# A minibinder and its interface with a DUF985 protein

The target is a DUF985 domain-containing protein from Actinomycetota. Its site is mostly loops and strands, with a short stretch of helix. All structures and outcomes here are computed predictions, untested in the laboratory.

Target sequence: MDEIAEIAARYGLEPLPVEGGLFRRTWAGPADETGRPAGSAIIALFAAGELFSAMHRLPIDEVWHFYQGDPLELLLLGPEDARVVTLGPSLVQTVVPAGTWMGAAVAPGGRWSLCGTTMAPGFMPSDYEGGDADDLCARYPSMADRIRALCRPEAPLRFDA

Starting 63-residue minibinder: NIVKEIFKWGFLFLSEQKHQVYFLEKQLKKRKFSKKERKEFEKYLKELKENPPELRKKIFKNQ

Co-folded model of the target and the binder:
């Protein structure tokens, strides 16, 4: 029996289109007149292969929480630096500041990572800005291999802001 | 299929139908679709307004 499928069933996780991974929004606070929740929370499962969080950025801070499994590597591309943050038993939480490009995958050799994210105010689809591999590699050449590993072959998804 | 992906995101992240419709109508207006994609989008938007649970089932059904 597939362990990924068992975990997905346990938490009611489904594929997140475009960004990737398996996820469920577990909470959304009261919405304002535009539909923006006061806050939001998700559970997400990443695994080797195609179950990674593709490079994207949001206009609101996002807190990542590590729950269980193998460590998760976050690639963070900010205006003044580029770094990898590894979530795991020794670092269970990190904040990705608004405007930071981020992508995430299970650390090399790992099988899966169970994580969550929280935002206040909560997530809306119009927030999502998918990253273009060529553009990001040009801006962050020292991270080019990591960027390309966290981008999909399709054109990046963006919604009306 | 980009049309289905956009509808999925509306359902996944917007709880109320009025907010789903507002988001989707903005995408139809602003995003460049092929003629086939625009026709499919308009069909789904009409279905959303008429029978939300049935459209949701159709959109999330595996291909």
């Amino acid at each position: 029996m597939d362990e990924i499928a068992e975990i997905a069933a346990r938490y009611g996780l489904e594929p997140l289109p475009v960004e990737g991974g398996l996820f469920r929004r577990t909470w959304a606070g009261p919405a304002d007149e535009t539909g923006r929740p006061a806050g939001s929370a998700i559970i997400a499962l990443f695994a080797a292969g195609e179950l990674f969080s593709a490079m994207h950025r949001l206009p609101i801070d996002e807190v990542w929480h590590f729950y269980q499994g193998d460590p998760l590597e976050l690639l963070l591309l900010g205006p003044e630096d580029a770094r990898v943050v590894t979530l795991g038993p020794s670092l269970v939480q990190t904040v990705v500041p608004a405007g930071t490009w981020m992508g995430a995958a299970v650390a090399p050799g790992g099988r899966w990572s169970l994580c969550g994210t929280t935002m206040a105010p909560g997530f809306m689809p119009s927030d999502y800005e998918g990253g273009d591999a060529d553009d990001l590699c040009a801006r962050y050449p020292s991270m080019a291999d990591r960027i390309r590993a966290l981008c999909r072959p399709e054109a990046p998804l963006r919604f009306d802001a | 299929n980009i049309v289905k992906e956009i509808f999925k995101w509306g359902f996944l992240f917007l709880s109320e139908q009025k907010h789903q419709v507002y988001f989707l109508e903005k995408q139809l207006k602003k995003r460049k679709f092929s003629k086939k994609e625009r026709k499919e989008f308009e069909k789904y938007l009409k279905e959303l307004k008429e029978n939300p649970p049935e459209l949701r089932k159709k959109i999330f059904k595996n291909q």

Each trial mutates the running best, initially the starting design, and is compared with it.

## The binder's two contact helices

Q: Does F23V+K30N give the target a stronger partner?

A: No, a far weaker one is predicted. Binder Phe23 rests against target Pro125 and Phe159, and binder Lys30 against target Asp160. The shorter replacements may fail to reach these partners, but the variant has no reliable placement, and neither mutation can be singled out.

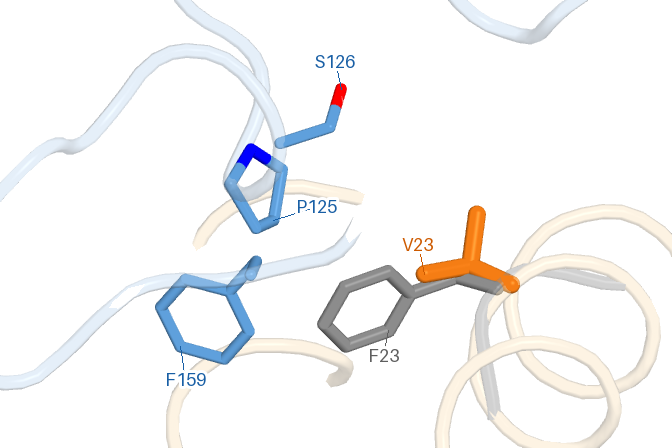
F23V is overlaid on the earlier pose, old side chain gray and new orange, with target Pro125, Ser126 and Phe159 in blue. Each close-up shows one of several predicted models, with close polar atoms joined by dashes; the text counts only contacts that most of the models share.

Q: Is E5I+W9M neutral for binding?

A: No, it is predicted to be highly detrimental. Binder Glu5 only grazes the target, while binder Trp9 lies among target Leu16, Pro17, Phe123, Pro125, Tyr128 and Phe159 and hydrogen-bonds to the Pro17 backbone. Methionine cannot donate that bond, though without a dependable pose the cause stays open.

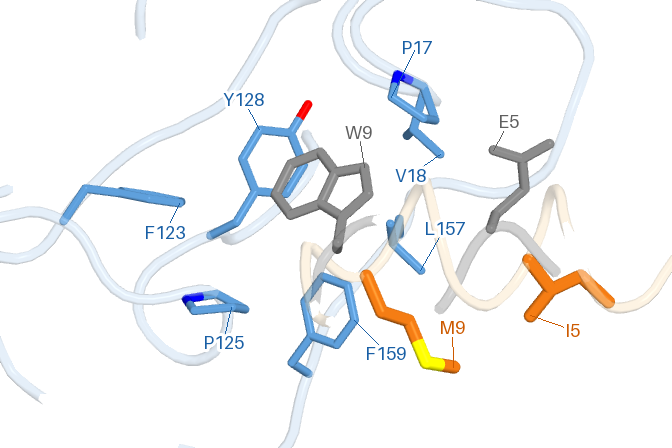
E5I+W9M is overlaid on the earlier pose near target Pro17, Phe123 and Phe159.

Q: True or false: W9M+Q27V weakens the binder.

A: True, modelled binding becomes far weaker. The binder gives up its broad Trp9 ring and the Gln27 amide, and its placement becomes uncertain. Both original residues touch target Phe159, so shrinking them together may loosen this design's hold there.

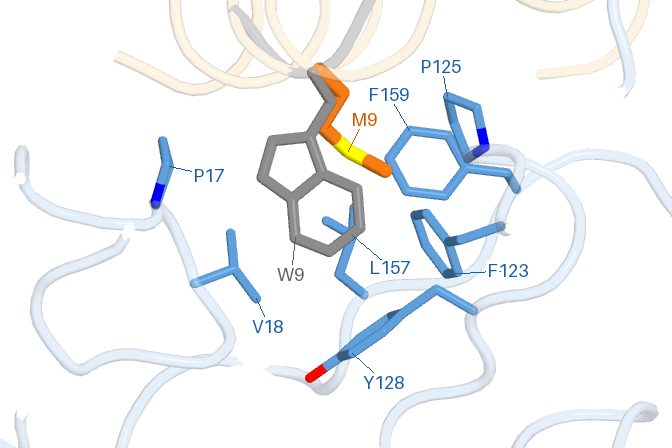
W9M is overlaid on the earlier pose near target Pro17, Pro125 and Phe159.

Q: How does Q27V alone alter the interaction?

A: The predicted interaction is greatly diminished. A short, branched valine replaces the flexible, polar Gln27 on the binder's second helix, beside target Phe159. This is enough to unsettle the starting design, although the contacts do not explain why.

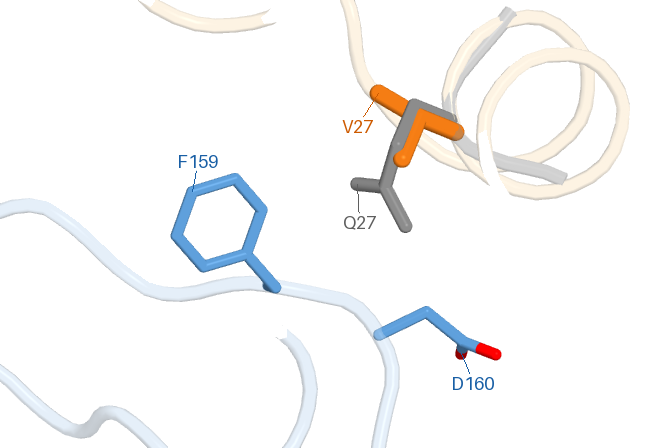
Q27V is overlaid on the earlier pose beside target Phe159 and Asp160.

Q: Does L12V+R31V make a stronger partner than the running best?

A: No, a much weaker one is expected, with no clear pose. Binder Leu12 leans on target Phe23, and binder Arg31, in a loop, hydrogen-bonds to the target's Arg158 backbone. Valine has less reach than leucine and no side-chain donor, so either loss could matter.

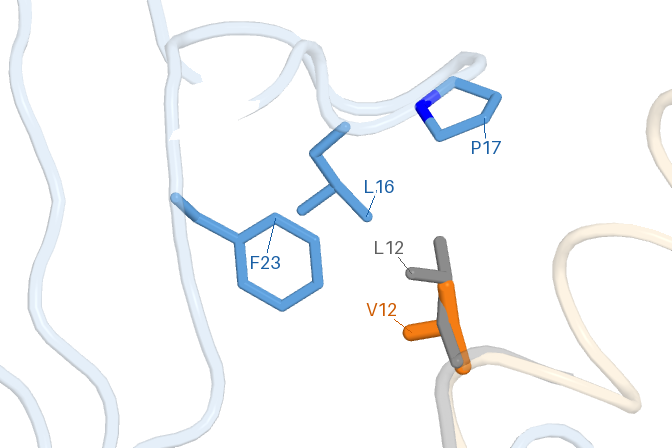
L12V is overlaid on the earlier pose near target Leu16, Pro17 and Phe23.

Q: Is E5Y+Q27T a neutral change?

A: No, computed binding suffers badly. A bulky ring replaces binder Glu5, which brushes target Pro17 and Val18, while threonine shortens binder position 27 beside target Phe159. No trustworthy pose emerges to separate their effects.

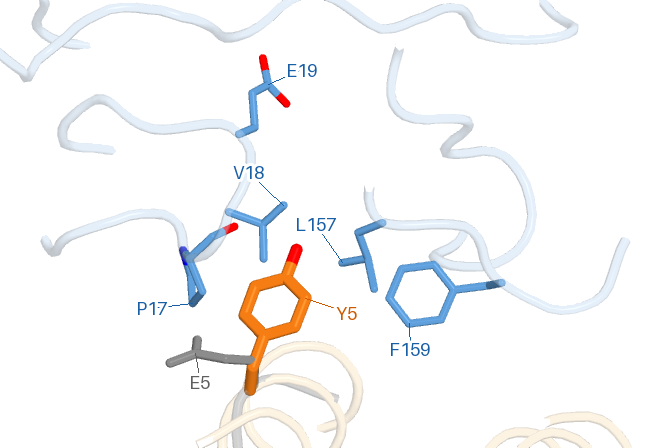
E5Y is overlaid on the earlier pose near target Pro17, Val18 and Phe159.

Q: True or false: F23W+K61A makes a weaker binder.

A: False; predicted binding barely shifts, and neither mutation is kept. Binder Trp23 retains phenylalanine's contacts with target Pro125 and Phe159 and adds a hydrogen bond to target Ser126. Losses may offset this: binder His19 gives up its bonds to the target backbone, and binder Lys30 leaves target Asp160. Binder position 61 makes no lasting contact either way.

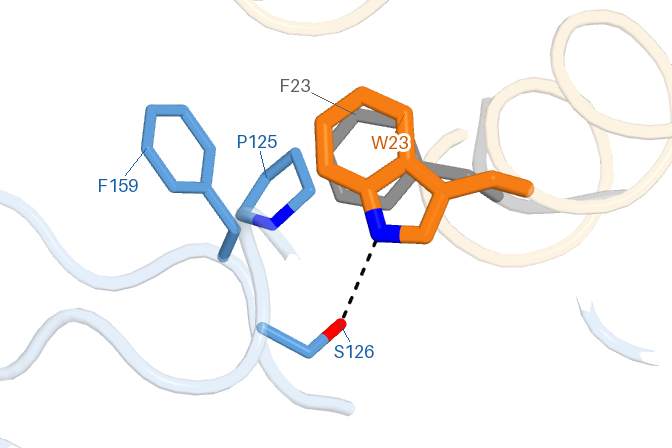
F23W is shown with target Pro125, Ser126 and Phe159.

## The connecting loop and its flanking helices

Q: How does L14M+H19G alter the interaction?

A: It is sharply diminished in the prediction, leaving the pose uncertain. Binder Leu14, in the loop, touches target Met124 and Pro125. Binder His19 lies against target Thr34 and Gly35 and hydrogen-bonds to the target's Glu33 and Gly35 backbones. Glycine removes that side chain and may loosen the second helix, though methionine could also contribute.

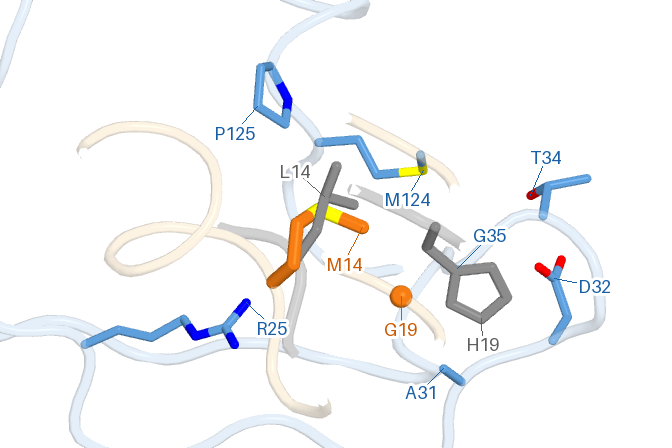
L14M+H19G is shown with target Thr34, Gly35, Met124 and Pro125.

Q: Would H19K+K26E give the target a stronger partner?

A: No, a far weaker one is modelled, without a settled pose. Lysine may not reproduce the backbone bonds made by binder His19's compact ring. Binder Lys26 skims target Asp160 and Ala161, so glutamate there could also bring like charges together.

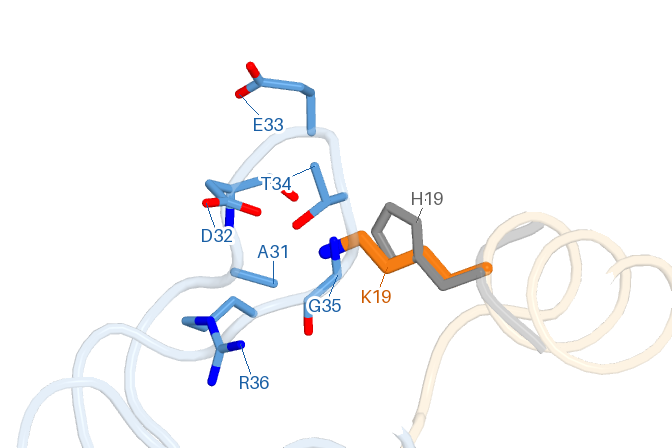
H19K is overlaid on the earlier pose near target Glu33, Thr34 and Gly35.

Q: Is W9M+S15D neutral as far as binding goes?

A: No, it is predicted to be highly beneficial and becomes the running best. Binder Ser15's hydrogen bond to target Arg25 becomes a salt bridge from Asp15. Binder Met9 still touches target Pro17, Phe123, Pro125 and Phe159, but lacks tryptophan's backbone bond and its contacts with target Leu16 and Tyr128. The charge pair plausibly helps, since W9M fares poorly in earlier combinations, but neither mutation is tested alone.

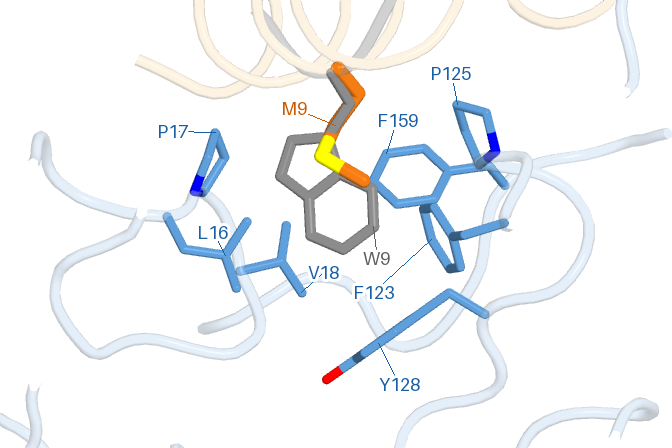
W9M is shown with target Pro17, Phe123, Pro125 and Phe159.

Q: True or false: M9Y+Q27I weakens binding.

A: True, it is expected to become far weaker, with no reliable placement. A rigid, hydroxyl-bearing ring may fit the nonpolar patch less well than binder Met9. Isoleucine also removes the amide of binder Gln27, which now touches target Phe159 and Asp160 and bonds to the latter's backbone.

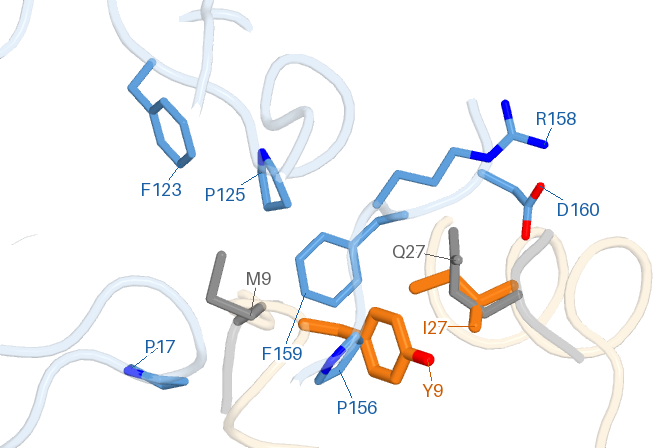
M9Y+Q27I is overlaid on the earlier pose near target Phe123, Phe159 and Asp160.

Q: What does M9R+F13Y do to the interaction?

A: The computed interaction is greatly diminished and the pose doubtful. Arginine brings a charge into binder Met9's hydrophobic surroundings. Tyrosine adds a hydroxyl to binder Phe13, which nestles among target Leu16, Phe23, Phe123 and Pro125. Burying either polar group could be costly.

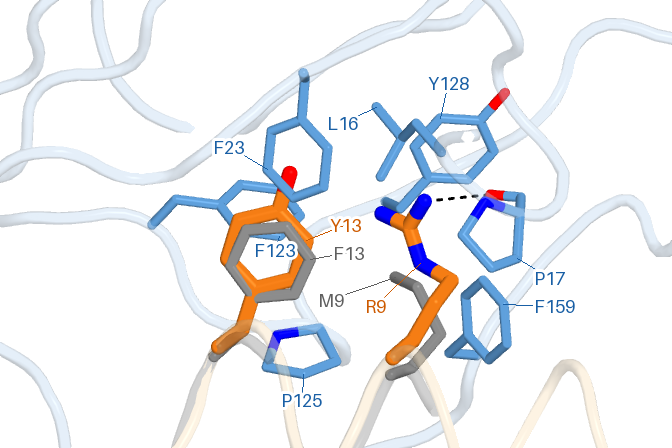
M9R+F13Y is shown with target Leu16, Phe23, Phe123 and Pro125.

Q: Does L12F+D15I yield a stronger partner?

A: No, a much weaker one is predicted, with no convincing pose. Isoleucine cannot keep binder Asp15's salt bridge to target Arg25, and phenylalanine may crowd the spot where binder Leu12 meets target Pro17 and Phe23. Either could account for the drop.

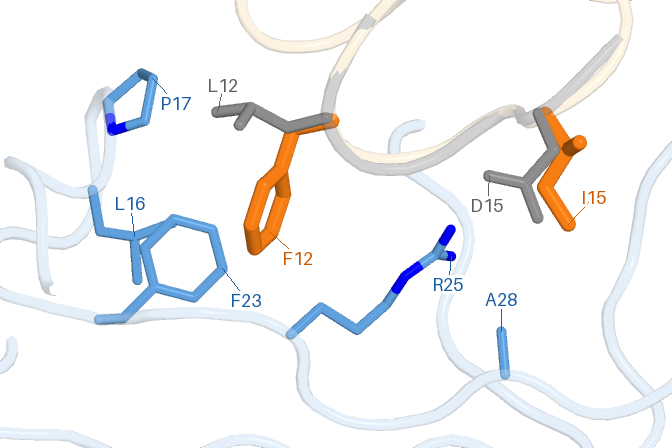
L12F+D15I is overlaid on the earlier pose near target Pro17, Phe23 and Arg25.

## The target's tail and neighbouring hydrophobic patch

Q: Is Q27V+K61A a neutral change?

A: No, it benefits predicted binding, and both mutations are carried forward. Binder Val27 keeps glutamine's contacts with target Phe159 and Asp160, without the backbone bond, while binder position 61 still has no steady partner. Binder Leu14 and Arg31 gain contacts with target Gly35 and Ala161, respectively. Binder Lys26 loses its bond to the target's Ala161 backbone, and binder Lys30 its contact with target Asp160. Since Q27V alone harms the starting design, its effect seems to depend on the surrounding sequence.

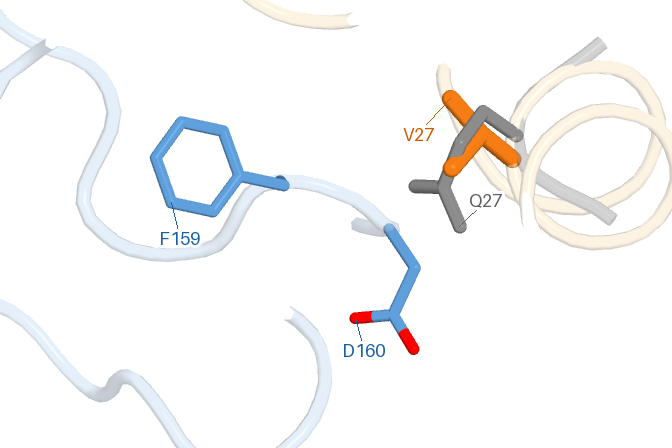
Q27V is shown with target Phe159 and Asp160.

Q: True or false: F13P+F23Y makes the binder weaker.

A: True, far weaker by prediction, and its placement is unresolved. Proline removes binder Phe13's ring and may distort the first helix where its backbone bonds to target Arg25. Tyrosine adds a hydroxyl to binder Phe23 beside target Pro125, with an unknown share in the result.

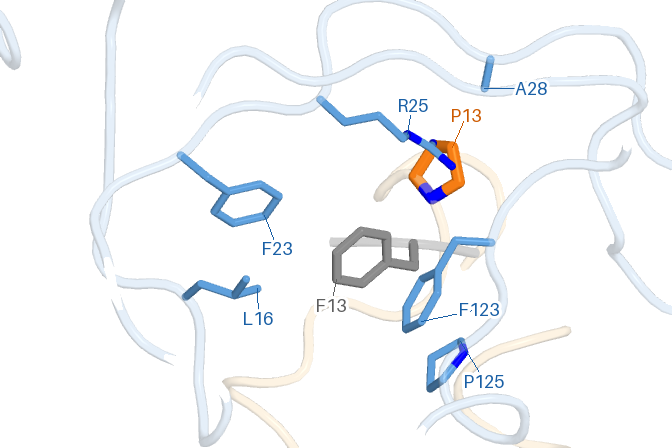
F13P is overlaid on the earlier pose near target Phe23, Arg25 and Phe123.

Q: How does E5I alter the interaction?

A: The modelled interaction is enhanced, and the mutation is kept. On the binder's first helix, Glu5 touches target Pro17, whereas Ile5 settles against target Phe159. This single mutation earns the credit, probably because it sets a nonpolar side chain against an aromatic ring.

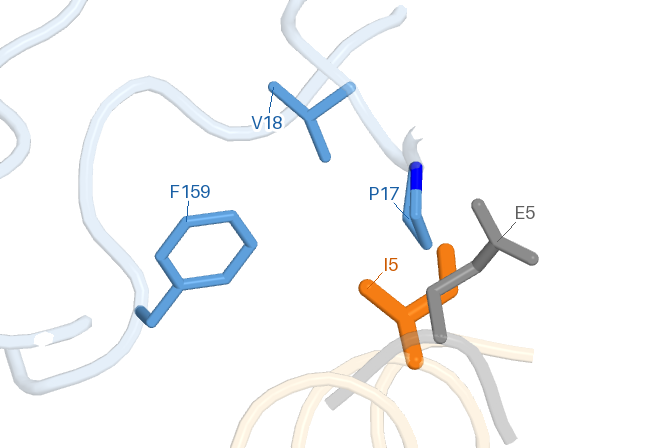
E5I is shown with target Pro17, Val18 and Phe159.

## The whole interface

The overall best design carries E5I+W9M+S15D+Q27V+K61A. It has a confidently modelled interface and is predicted to bind far better than the start.

Its sequence: NIVKIIFKMGFLFLDEQKHQVYFLEKVLKKRKFSKKERKEFEKYLKELKENPPELRKKIFANQ

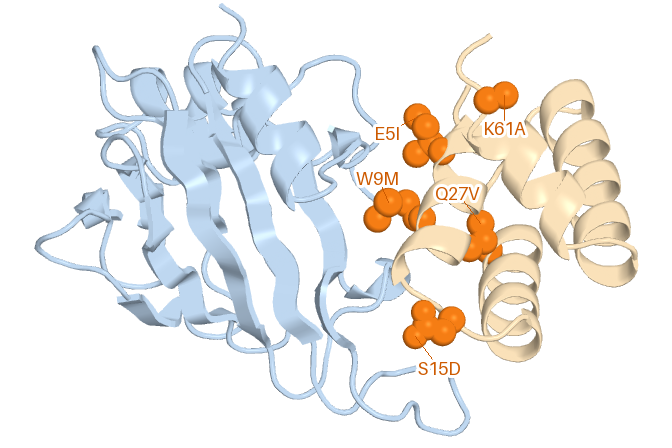
The final complex shows the target in pale blue and the binder in pale orange, with side chains that differ from the start as orange spheres.

The predictions favor a nonpolar face on the binder's first helix. Its Ile5 meets target Phe159, its flexible Met9 spans target Pro17, Phe123, Pro125 and Phe159, and its Leu12 and Phe13 cover target Phe23. In the binder's loop, they favor Leu14 against target Met124 and an acidic residue at position 15 facing target Arg25.

Farther along, binder His19 bonds to the target backbone, at Asp32 in the best design, and binder position 23 accommodates phenylalanine or tryptophan against target Pro125. At the target's tail, binder Lys30 forms a salt bridge with Asp160, and binder Arg31 bonds to the Arg158 and Ala161 backbones. Valine suits binder position 27 only alongside other mutations.

The predictions disfavor variants that add polar groups at binder positions 9 and 13, put proline at 13, shrink 23, or replace Leu12, Asp15 or His19. Each of these cautions comes from paired mutations, so it applies most firmly to the combinations tried.